Design review of a minibinder against Csm2

The target is Csm2, a protein associated with type III-A CRISPR systems, here from a Candidatus Bathyarchaeota archaeon.

Target sequence: MSPKKIDRRKHEIIVSPLLLNRVFQSILERRFTEAERRLEEIETKIREKNYDEFKRGFMQALKGMILMHRSNDRDTFLNNIDLKDTDALKKYYREFSKSAENRLHADYDRGYFLALAKYMSFILKRAKSKGALSGKN

The site is a mostly helical surface, with aromatic and aliphatic side chains bordered by charged residues and a loop. The binder is a miniprotein of 70 residues. Every structure and outcome described here is a computed view of the interface, and none comes from an experiment.

Starting binder sequence: SEAAIAYRFAVIEAALEMRMALDDLGEEEARSEVARRARRMIVRLDRLKDSGDEDLLREGRRVLRELKAM

In silico complex, binder last:
């Protein structure tokens, strides 16, 4: 097992995609109490293994997403993003992914940006699915 | 704390938006004083994203608004 493959796989296996997508779905539906409950479930599973700085950053970003969406801070991109603008969503996704893979960043920051990248990916998949179904208009 | 989490999130988001706005500038605008201030602000925000310095965040958001108004 090469060190690079182990590191990449370890970062990609932080949490089940199903569990994570339920948090994102709850946030987009503004069900923040459910999102917080699901996030606690994720944190419990992550703590069953080595809880390193990467995982801590990942969890902090998820908590921040809930807090920012619950707030009415009009200066944050999360409250101003057009969920149907796939070009803008792809730009956010690429920037977050680039930051998550930047070896000059501390592990906390890389985990933080990975969570943000996964959120953009989730929104992108929803936008493409809805666009395909409602593309007549 | 929730305040610290929210501060870090807001700082990271502001720096990201500045980078994206800078990428949209033409050559002439990219050499402007506003663009230079924005590039310096991105560095400060990255260094101080855990500081809780609300004046820094306000200044960063002000620079971002000026950049977008170009």

The starting binder meets the target mainly through its first helix. Its Phe9 lies among target Gly64, Met65, Met68, Leu78 and Leu116, its Ile12 against Tyr112 and Phe113, and its Leu16 against Tyr92, Glu95 and Phe96. This design is the first running best. Each step edits the running best and is judged against it, and edits carry forward only when they improve on it.

Step 1 changes isoleucine 5 to glutamine and glutamate 17 to glutamine, and predicted affinity decreases sharply. Binder Ile5 rests against target Gln60, Lys63 and Leu67, and binder Glu17 against Phe77. The variant cannot be placed reliably. A polar amide plausibly suits Leu67 less than isoleucine does, though either edit could be responsible.

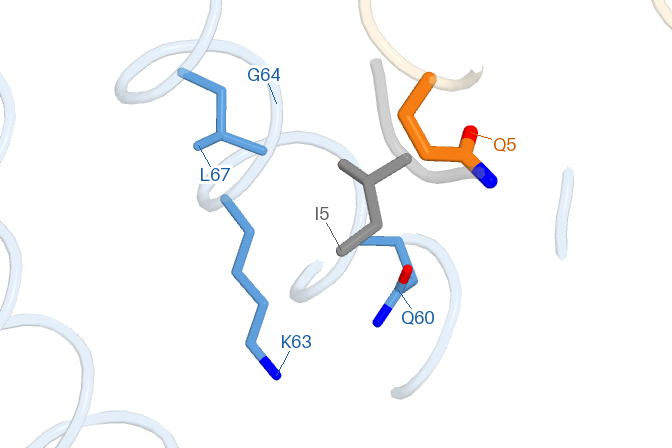
Isoleucine 5 to glutamine, laid onto the earlier pose, with the old side chain gray, the new one orange and target Gln60, Lys63, Gly64 and Leu67 blue. Each close-up shows one of several predicted models, with close polar atoms joined by dashes; the description keeps to bonds found in a majority of the models.

Step 2, arginine 8 to tyrosine with glutamate 17 to alanine, is computed to be strongly unfavorable. Binder Arg8 lies along target Tyr108 and Tyr112 and forms a salt bridge with Asp109. Tyrosine could offer packing but no positive charge, while alanine has less reach toward target Phe77. No dependable complex emerges to show which matters.

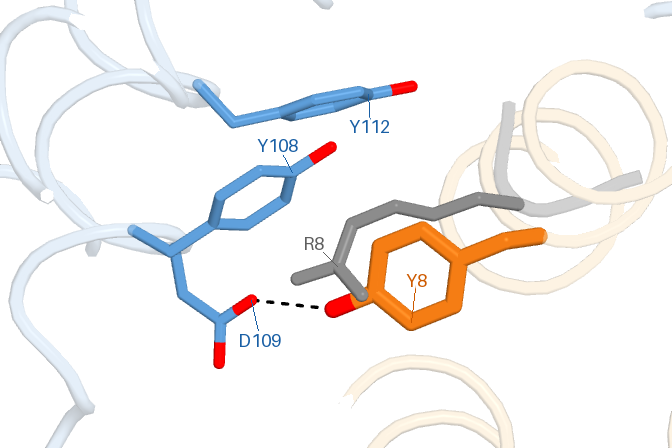
Arginine 8 to tyrosine, beside target Tyr108, Asp109 and Tyr112.

With arginine 8 to isoleucine and aspartate 24 to leucine in step 3, predicted binding is greatly reduced. The original residues pair with target Asp109 and Lys91, respectively. The new arrangement is uncertain, but hydrocarbon side chains can supply neither salt bridge, which may loosen the helix at two widely spaced points.

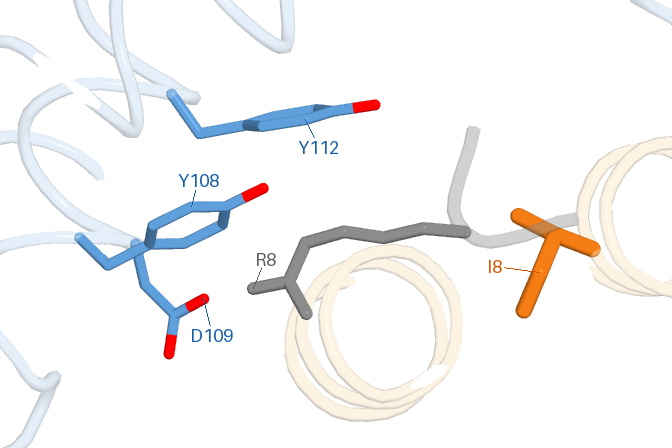
Arginine 8 to isoleucine, overlaid on the earlier pose near target Tyr108, Asp109 and Tyr112.

Step 4 combines isoleucine 5 to threonine with alanine 6 to glycine and underperforms in silico. Threonine offers less nonpolar surface to target Leu67, and glycine removes a methyl group that grazes target Met68. Both also favor helix less than the residues they replace, a possible reason the variant finds no settled position.

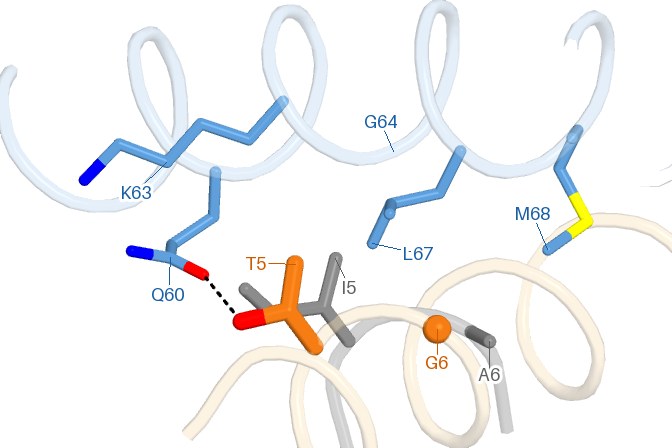
Isoleucine 5 to threonine and alanine 6 to glycine, near target Gln60, Lys63, Leu67 and Met68.

In step 5, leucine 16 to histidine and glutamate 17 to proline are predicted to be severely damaging. Histidine brings a polar ring to the spot facing target Tyr92, Glu95 and Phe96. Proline lacks the backbone hydrogen a helix needs and may distort the binder beside Phe77, although the modelled complex is too doubtful to confirm this.

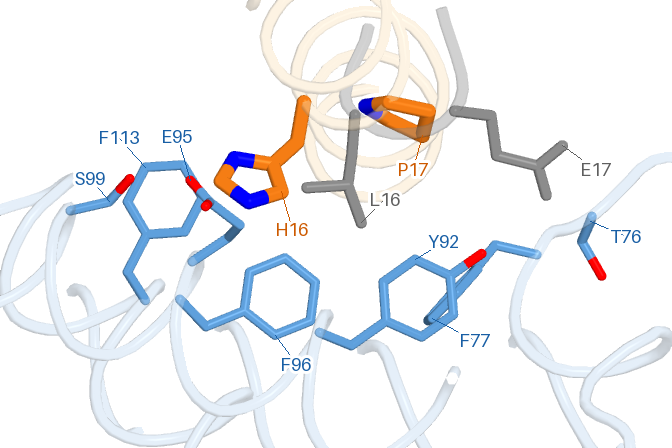
Leucine 16 to histidine and glutamate 17 to proline, facing target Phe77, Tyr92, Glu95 and Phe96.

Step 6 makes arginine 8 to methionine and isoleucine 12 to tyrosine, with a large decrease in predicted affinity. Methionine keeps a long side chain but gives up the charge that pairs with target Asp109. Tyrosine may be too bulky where binder Ile12 meets target Tyr112 and Phe113. The new contacts cannot be read with confidence.

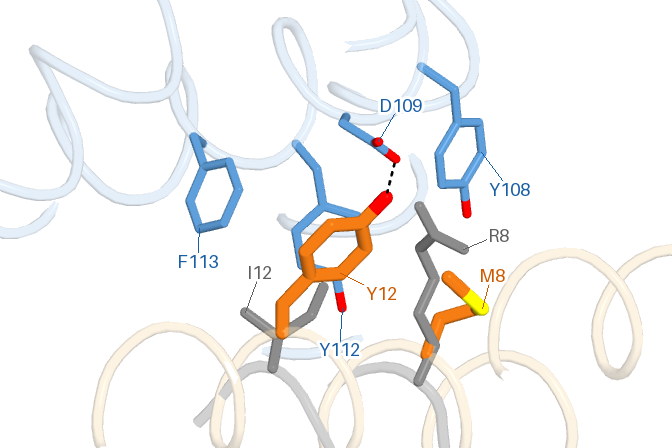
Isoleucine 12 to tyrosine and arginine 8 to methionine, by target Tyr108, Asp109, Tyr112 and Phe113.

Step 7, phenylalanine 9 to tyrosine with isoleucine 12 to tyrosine, is computed to be unfavorable. Both binder positions sit against largely nonpolar target surface, where a buried hydroxyl is costly unless it finds a partner. That cost or the added bulk could explain the result, but the variant has no clear placement.

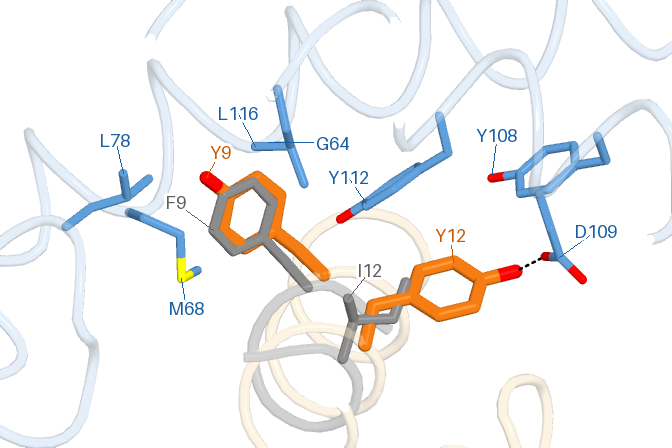
Phenylalanine 9 to tyrosine and isoleucine 12 to tyrosine, among target Met68, Leu78, Tyr112 and Leu116.

Glutamate 17 to tryptophan and arginine 19 to asparagine, in step 8, leave predicted binding much reduced. Binder Arg19 forms a salt bridge with target Glu95 that short, neutral asparagine cannot reproduce, and tryptophan may crowd target Phe77. Without a trustworthy model of the complex, both explanations remain open.

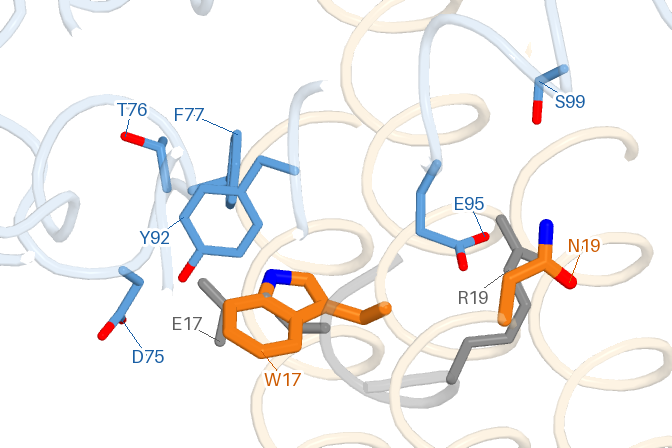
Arginine 19 to asparagine and glutamate 17 to tryptophan, near target Phe77, Tyr92 and Glu95.

Step 9 is a single edit, aspartate 46 to histidine, and predicted affinity decreases. Asp46 sits in the binder's third helix and has no lasting contact with the target, yet the variant's placement becomes uncertain. The contacts do not explain this. The starting interface may be easy to unsettle, which argues for caution in interpreting the other losses.

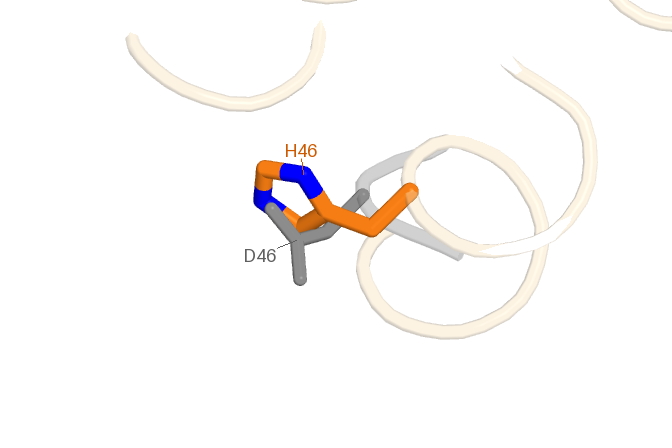
Aspartate 46 to histidine, with no target residue near enough to be drawn.

Step 10 pairs phenylalanine 9 to arginine with arginine 65 to histidine and underperforms by a wide margin in silico. Binder Arg65, in the fourth helix, only brushes target Asp75, whereas Phe9 occupies the hydrophobic pocket around Met65 and Leu78. A charge in that pocket seems the likelier cause, though no reliable binding mode is found.

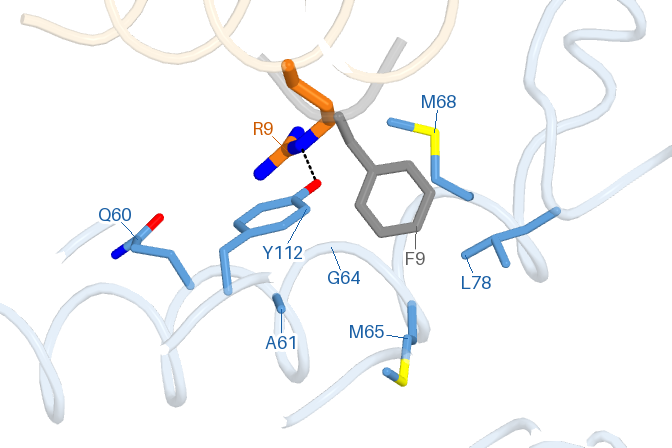
Phenylalanine 9 to arginine, among target Gly64, Met65, Met68, Leu78 and Tyr112.

In step 11, glutamate 13 to asparagine and glutamate 17 to glutamine reduce predicted binding. Binder Glu13 lies against target Thr76 and Phe77 and hydrogen bonds to the Phe77 backbone. Asparagine is shorter and uncharged, so it may hold this loop less well. Where the new side chains sit is unresolved.

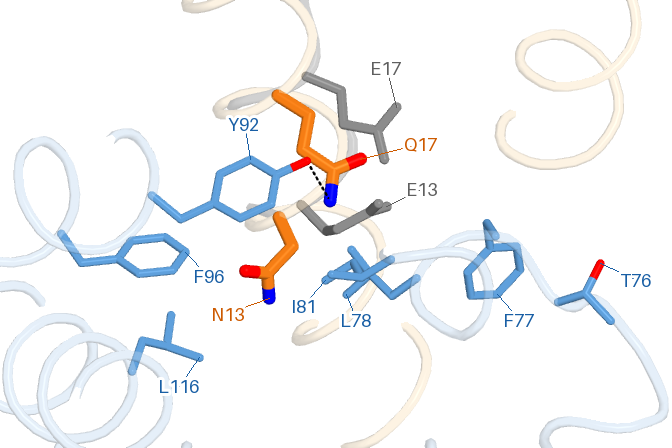
Glutamate 13 to asparagine and glutamate 17 to glutamine, beside target Thr76, Phe77, Leu78 and Tyr92.

Step 12, alanine 6 to phenylalanine with arginine 8 to histidine, is predicted to be highly damaging. A large ring replaces a methyl group near target Met68, and the shorter, mostly neutral histidine is unlikely to keep the salt bridge to target Asp109. Crowding and lost charge are both plausible, as the prediction settles on no definite complex.

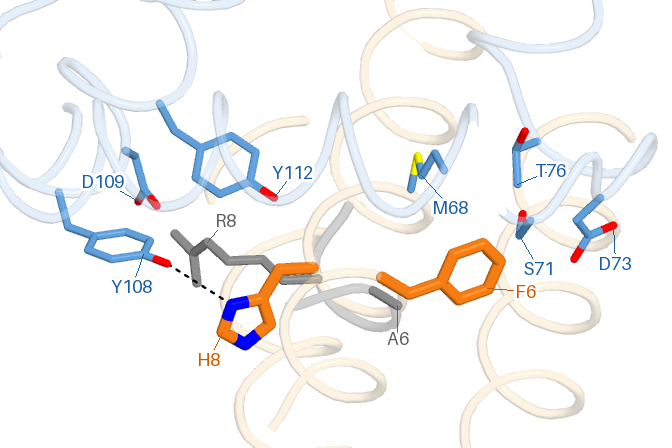
Arginine 8 to histidine and alanine 6 to phenylalanine, near target Met68, Tyr108, Asp109 and Tyr112.

Step 13 changes arginine 8 to methionine and leucine 16 to isoleucine, and predicted affinity decreases steeply. The charge facing target Asp109 is again removed, while isoleucine branches close to the binder backbone opposite Tyr92 and Phe96. The variant has no convincing fit, and the two effects cannot be separated.

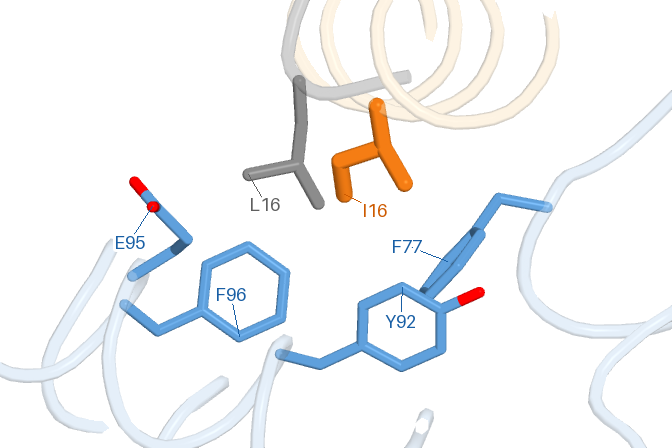
Leucine 16 to isoleucine, opposite target Phe77, Tyr92, Glu95 and Phe96.

Step 14 makes leucine 16 to alanine alone, and predicted binding is greatly improved. Where leucine presses on target Tyr92, Glu95 and Phe96, alanine only skims the last two. Elsewhere, binder Glu17 gains packing and a hydrogen bond with Tyr92, and binder Phe9 reaches target Tyr112, which Arg8 ceases to touch. The likely reading is that leucine, for all its contacts, keeps the helix from seating well. The Ala16 design becomes the running best.

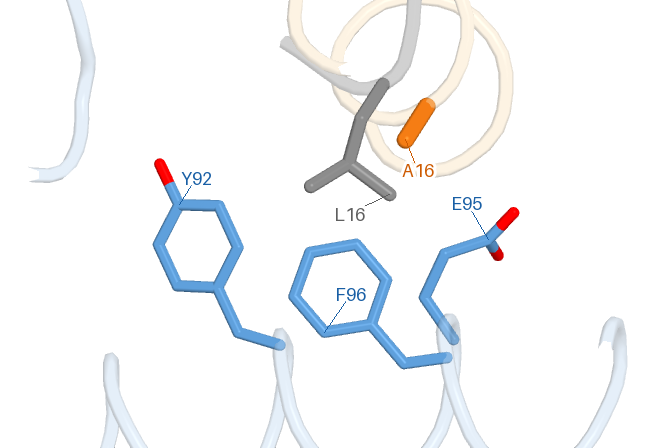
Leucine 16 to alanine, opposite target Tyr92, Glu95 and Phe96.

Step 15, glutamate 17 to serine with aspartate 24 to glutamate, outperforms that design in silico. Binder Ser17 keeps the hydrogen bond to target Tyr92 without the packing, and Glu24 keeps the salt bridge to target Lys91. Binder Glu13 loses a hydrogen bond to the backbone of target Leu78. These contacts give no clear reason for the gain, although less bulk at 17 or longer reach at 24 may help. Both edits carry forward.

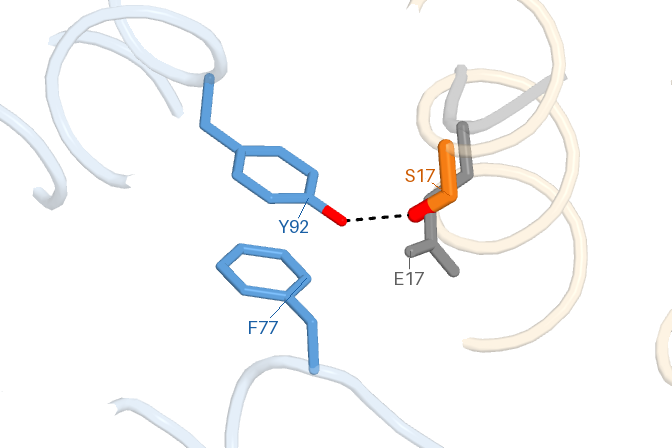
Glutamate 17 to serine, beside target Phe77 and Tyr92.

In step 16, glutamate 24 to aspartate and lysine 49 to tyrosine are computed to be very unfavorable. Binder Asp24 still pairs with target Lys91. Lys49, in a binder loop, lightly touches target Asp109, while tyrosine makes no consistent contact. Losing a positive charge near Asp109 may matter more than that light touch suggests, but the shorter acid at 24 could contribute too. The running best keeps Glu24 and Lys49.

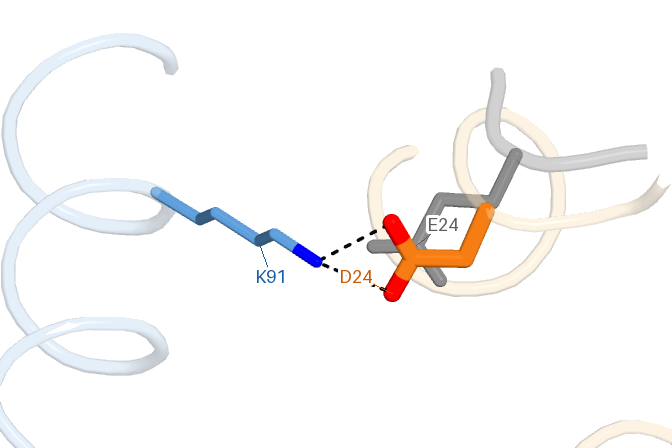
Glutamate 24 to aspartate, next to target Lys91.

With phenylalanine 9 to arginine and alanine 10 to methionine in step 17, predicted affinity decreases greatly. Binder Phe9 by now touches target Tyr112 as well as its original pocket, and Ala10 just reaches Met68. The variant cannot be positioned with any assurance. As in step 10, burying a charge is the probable penalty, though arginine again comes with a second edit.

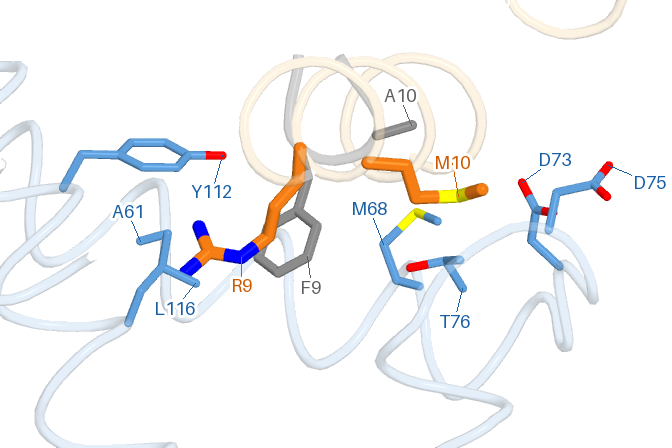
Phenylalanine 9 to arginine and alanine 10 to methionine, laid onto the earlier pose near target Met68, Asp73, Thr76, Tyr112 and Leu116.

Step 18, phenylalanine 9 to tryptophan with alanine 10 to histidine, is predicted to be advantageous. Binder Trp9 retains target Gly64, Met65, Met68, Leu78 and Leu116, gives up Tyr112 and adds a hydrogen bond to Thr76. In place of alanine's faint contact with Met68, His10 hydrogen bonds to target Asp73 and rests on Asp75 and Thr76. Binder Ala16 loses its packing with Phe96 and Ser17 its bond to Tyr92, while binder Glu2 no longer sits close to the like charge of target Glu36. A better hold on the target loop plausibly outweighs the losses, but neither edit can be credited alone. Both join the running best.

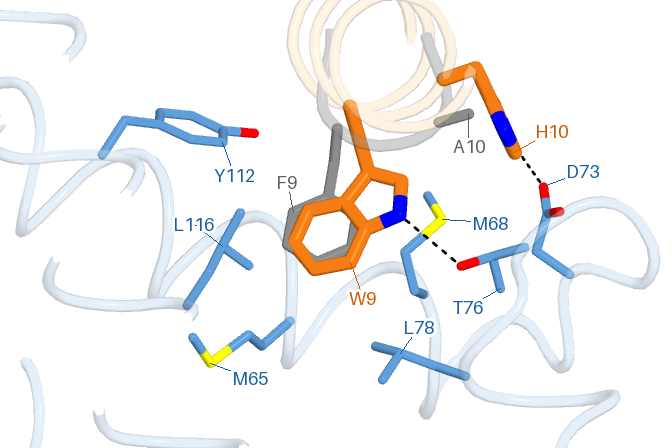
Phenylalanine 9 to tryptophan and alanine 10 to histidine, among target Met65, Met68, Asp73, Thr76 and Leu78.

Step 19 changes alanine 16 to leucine, and predicted binding is sharply reduced. Alanine makes only glancing contact with target Glu95 and Phe96, yet with leucine restored the binder has no well-defined position. This mirrors step 14 amid different neighbors and supports the inference that there is little room here. Ala16 stays.

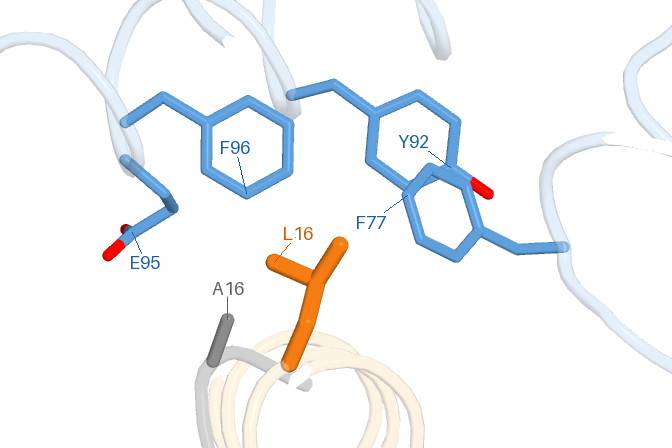
Alanine 16 to leucine, facing target Phe77, Tyr92, Glu95 and Phe96.

The best design overall is the one from step 18, with a confidently modelled interface and predicted binding far better than the start. It carries phenylalanine 9 to tryptophan, alanine 10 to histidine, leucine 16 to alanine, glutamate 17 to serine and aspartate 24 to glutamate.

Final binder sequence: SEAAIAYRWHVIEAAASMRMALDELGEEEARSEVARRARRMIVRLDRLKDSGDEDLLREGRRVLRELKAM

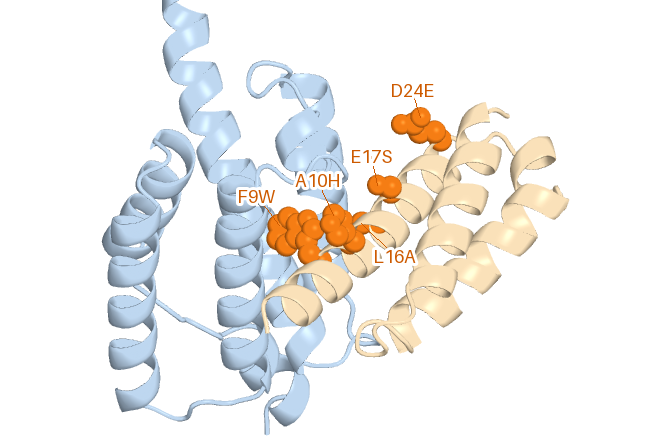
The whole final complex, with the target pale blue, the binder pale orange and the side chains that differ from the start as orange spheres.

The predictions favor a binder that lays one continuous helix across this site, anchored by a large aromatic residue at position 9 in the pocket around target Met65, Met68 and Leu78. Binder Ile5 on Leu67 and Ile12 on Tyr112 and Phe113 extend that nonpolar face, and Met20 covers target Lys91, Tyr92 and Glu95. The target loop from Asp73 to Phe77 appears to reward hydrogen bonding, supplied by binder Trp9, His10 and Glu13. The clearest preference is for a small residue at binder position 16, where alanine beats leucine in single edits made in both directions. Ser17 and Glu24 are favored as a pair.

Around the edge, the models favor complementary charges: binder Glu24 with target Lys91, Asp23 with Lys98, Lys49 with Asp109 and Arg61 with Asp75. Binder Arg8 seems worth keeping, although it is never edited alone and its role may go beyond charge, since in the final model it hydrogen bonds to target Gln60 and lies on Tyr108 and Tyr112. The predictions argue most directly against bulk at binder position 16. On the weaker evidence of paired edits, they also disfavor arginine at 9, tyrosine at 12, polar residues at 5, loss of the lysine at 49, and proline or glycine within the binding helix.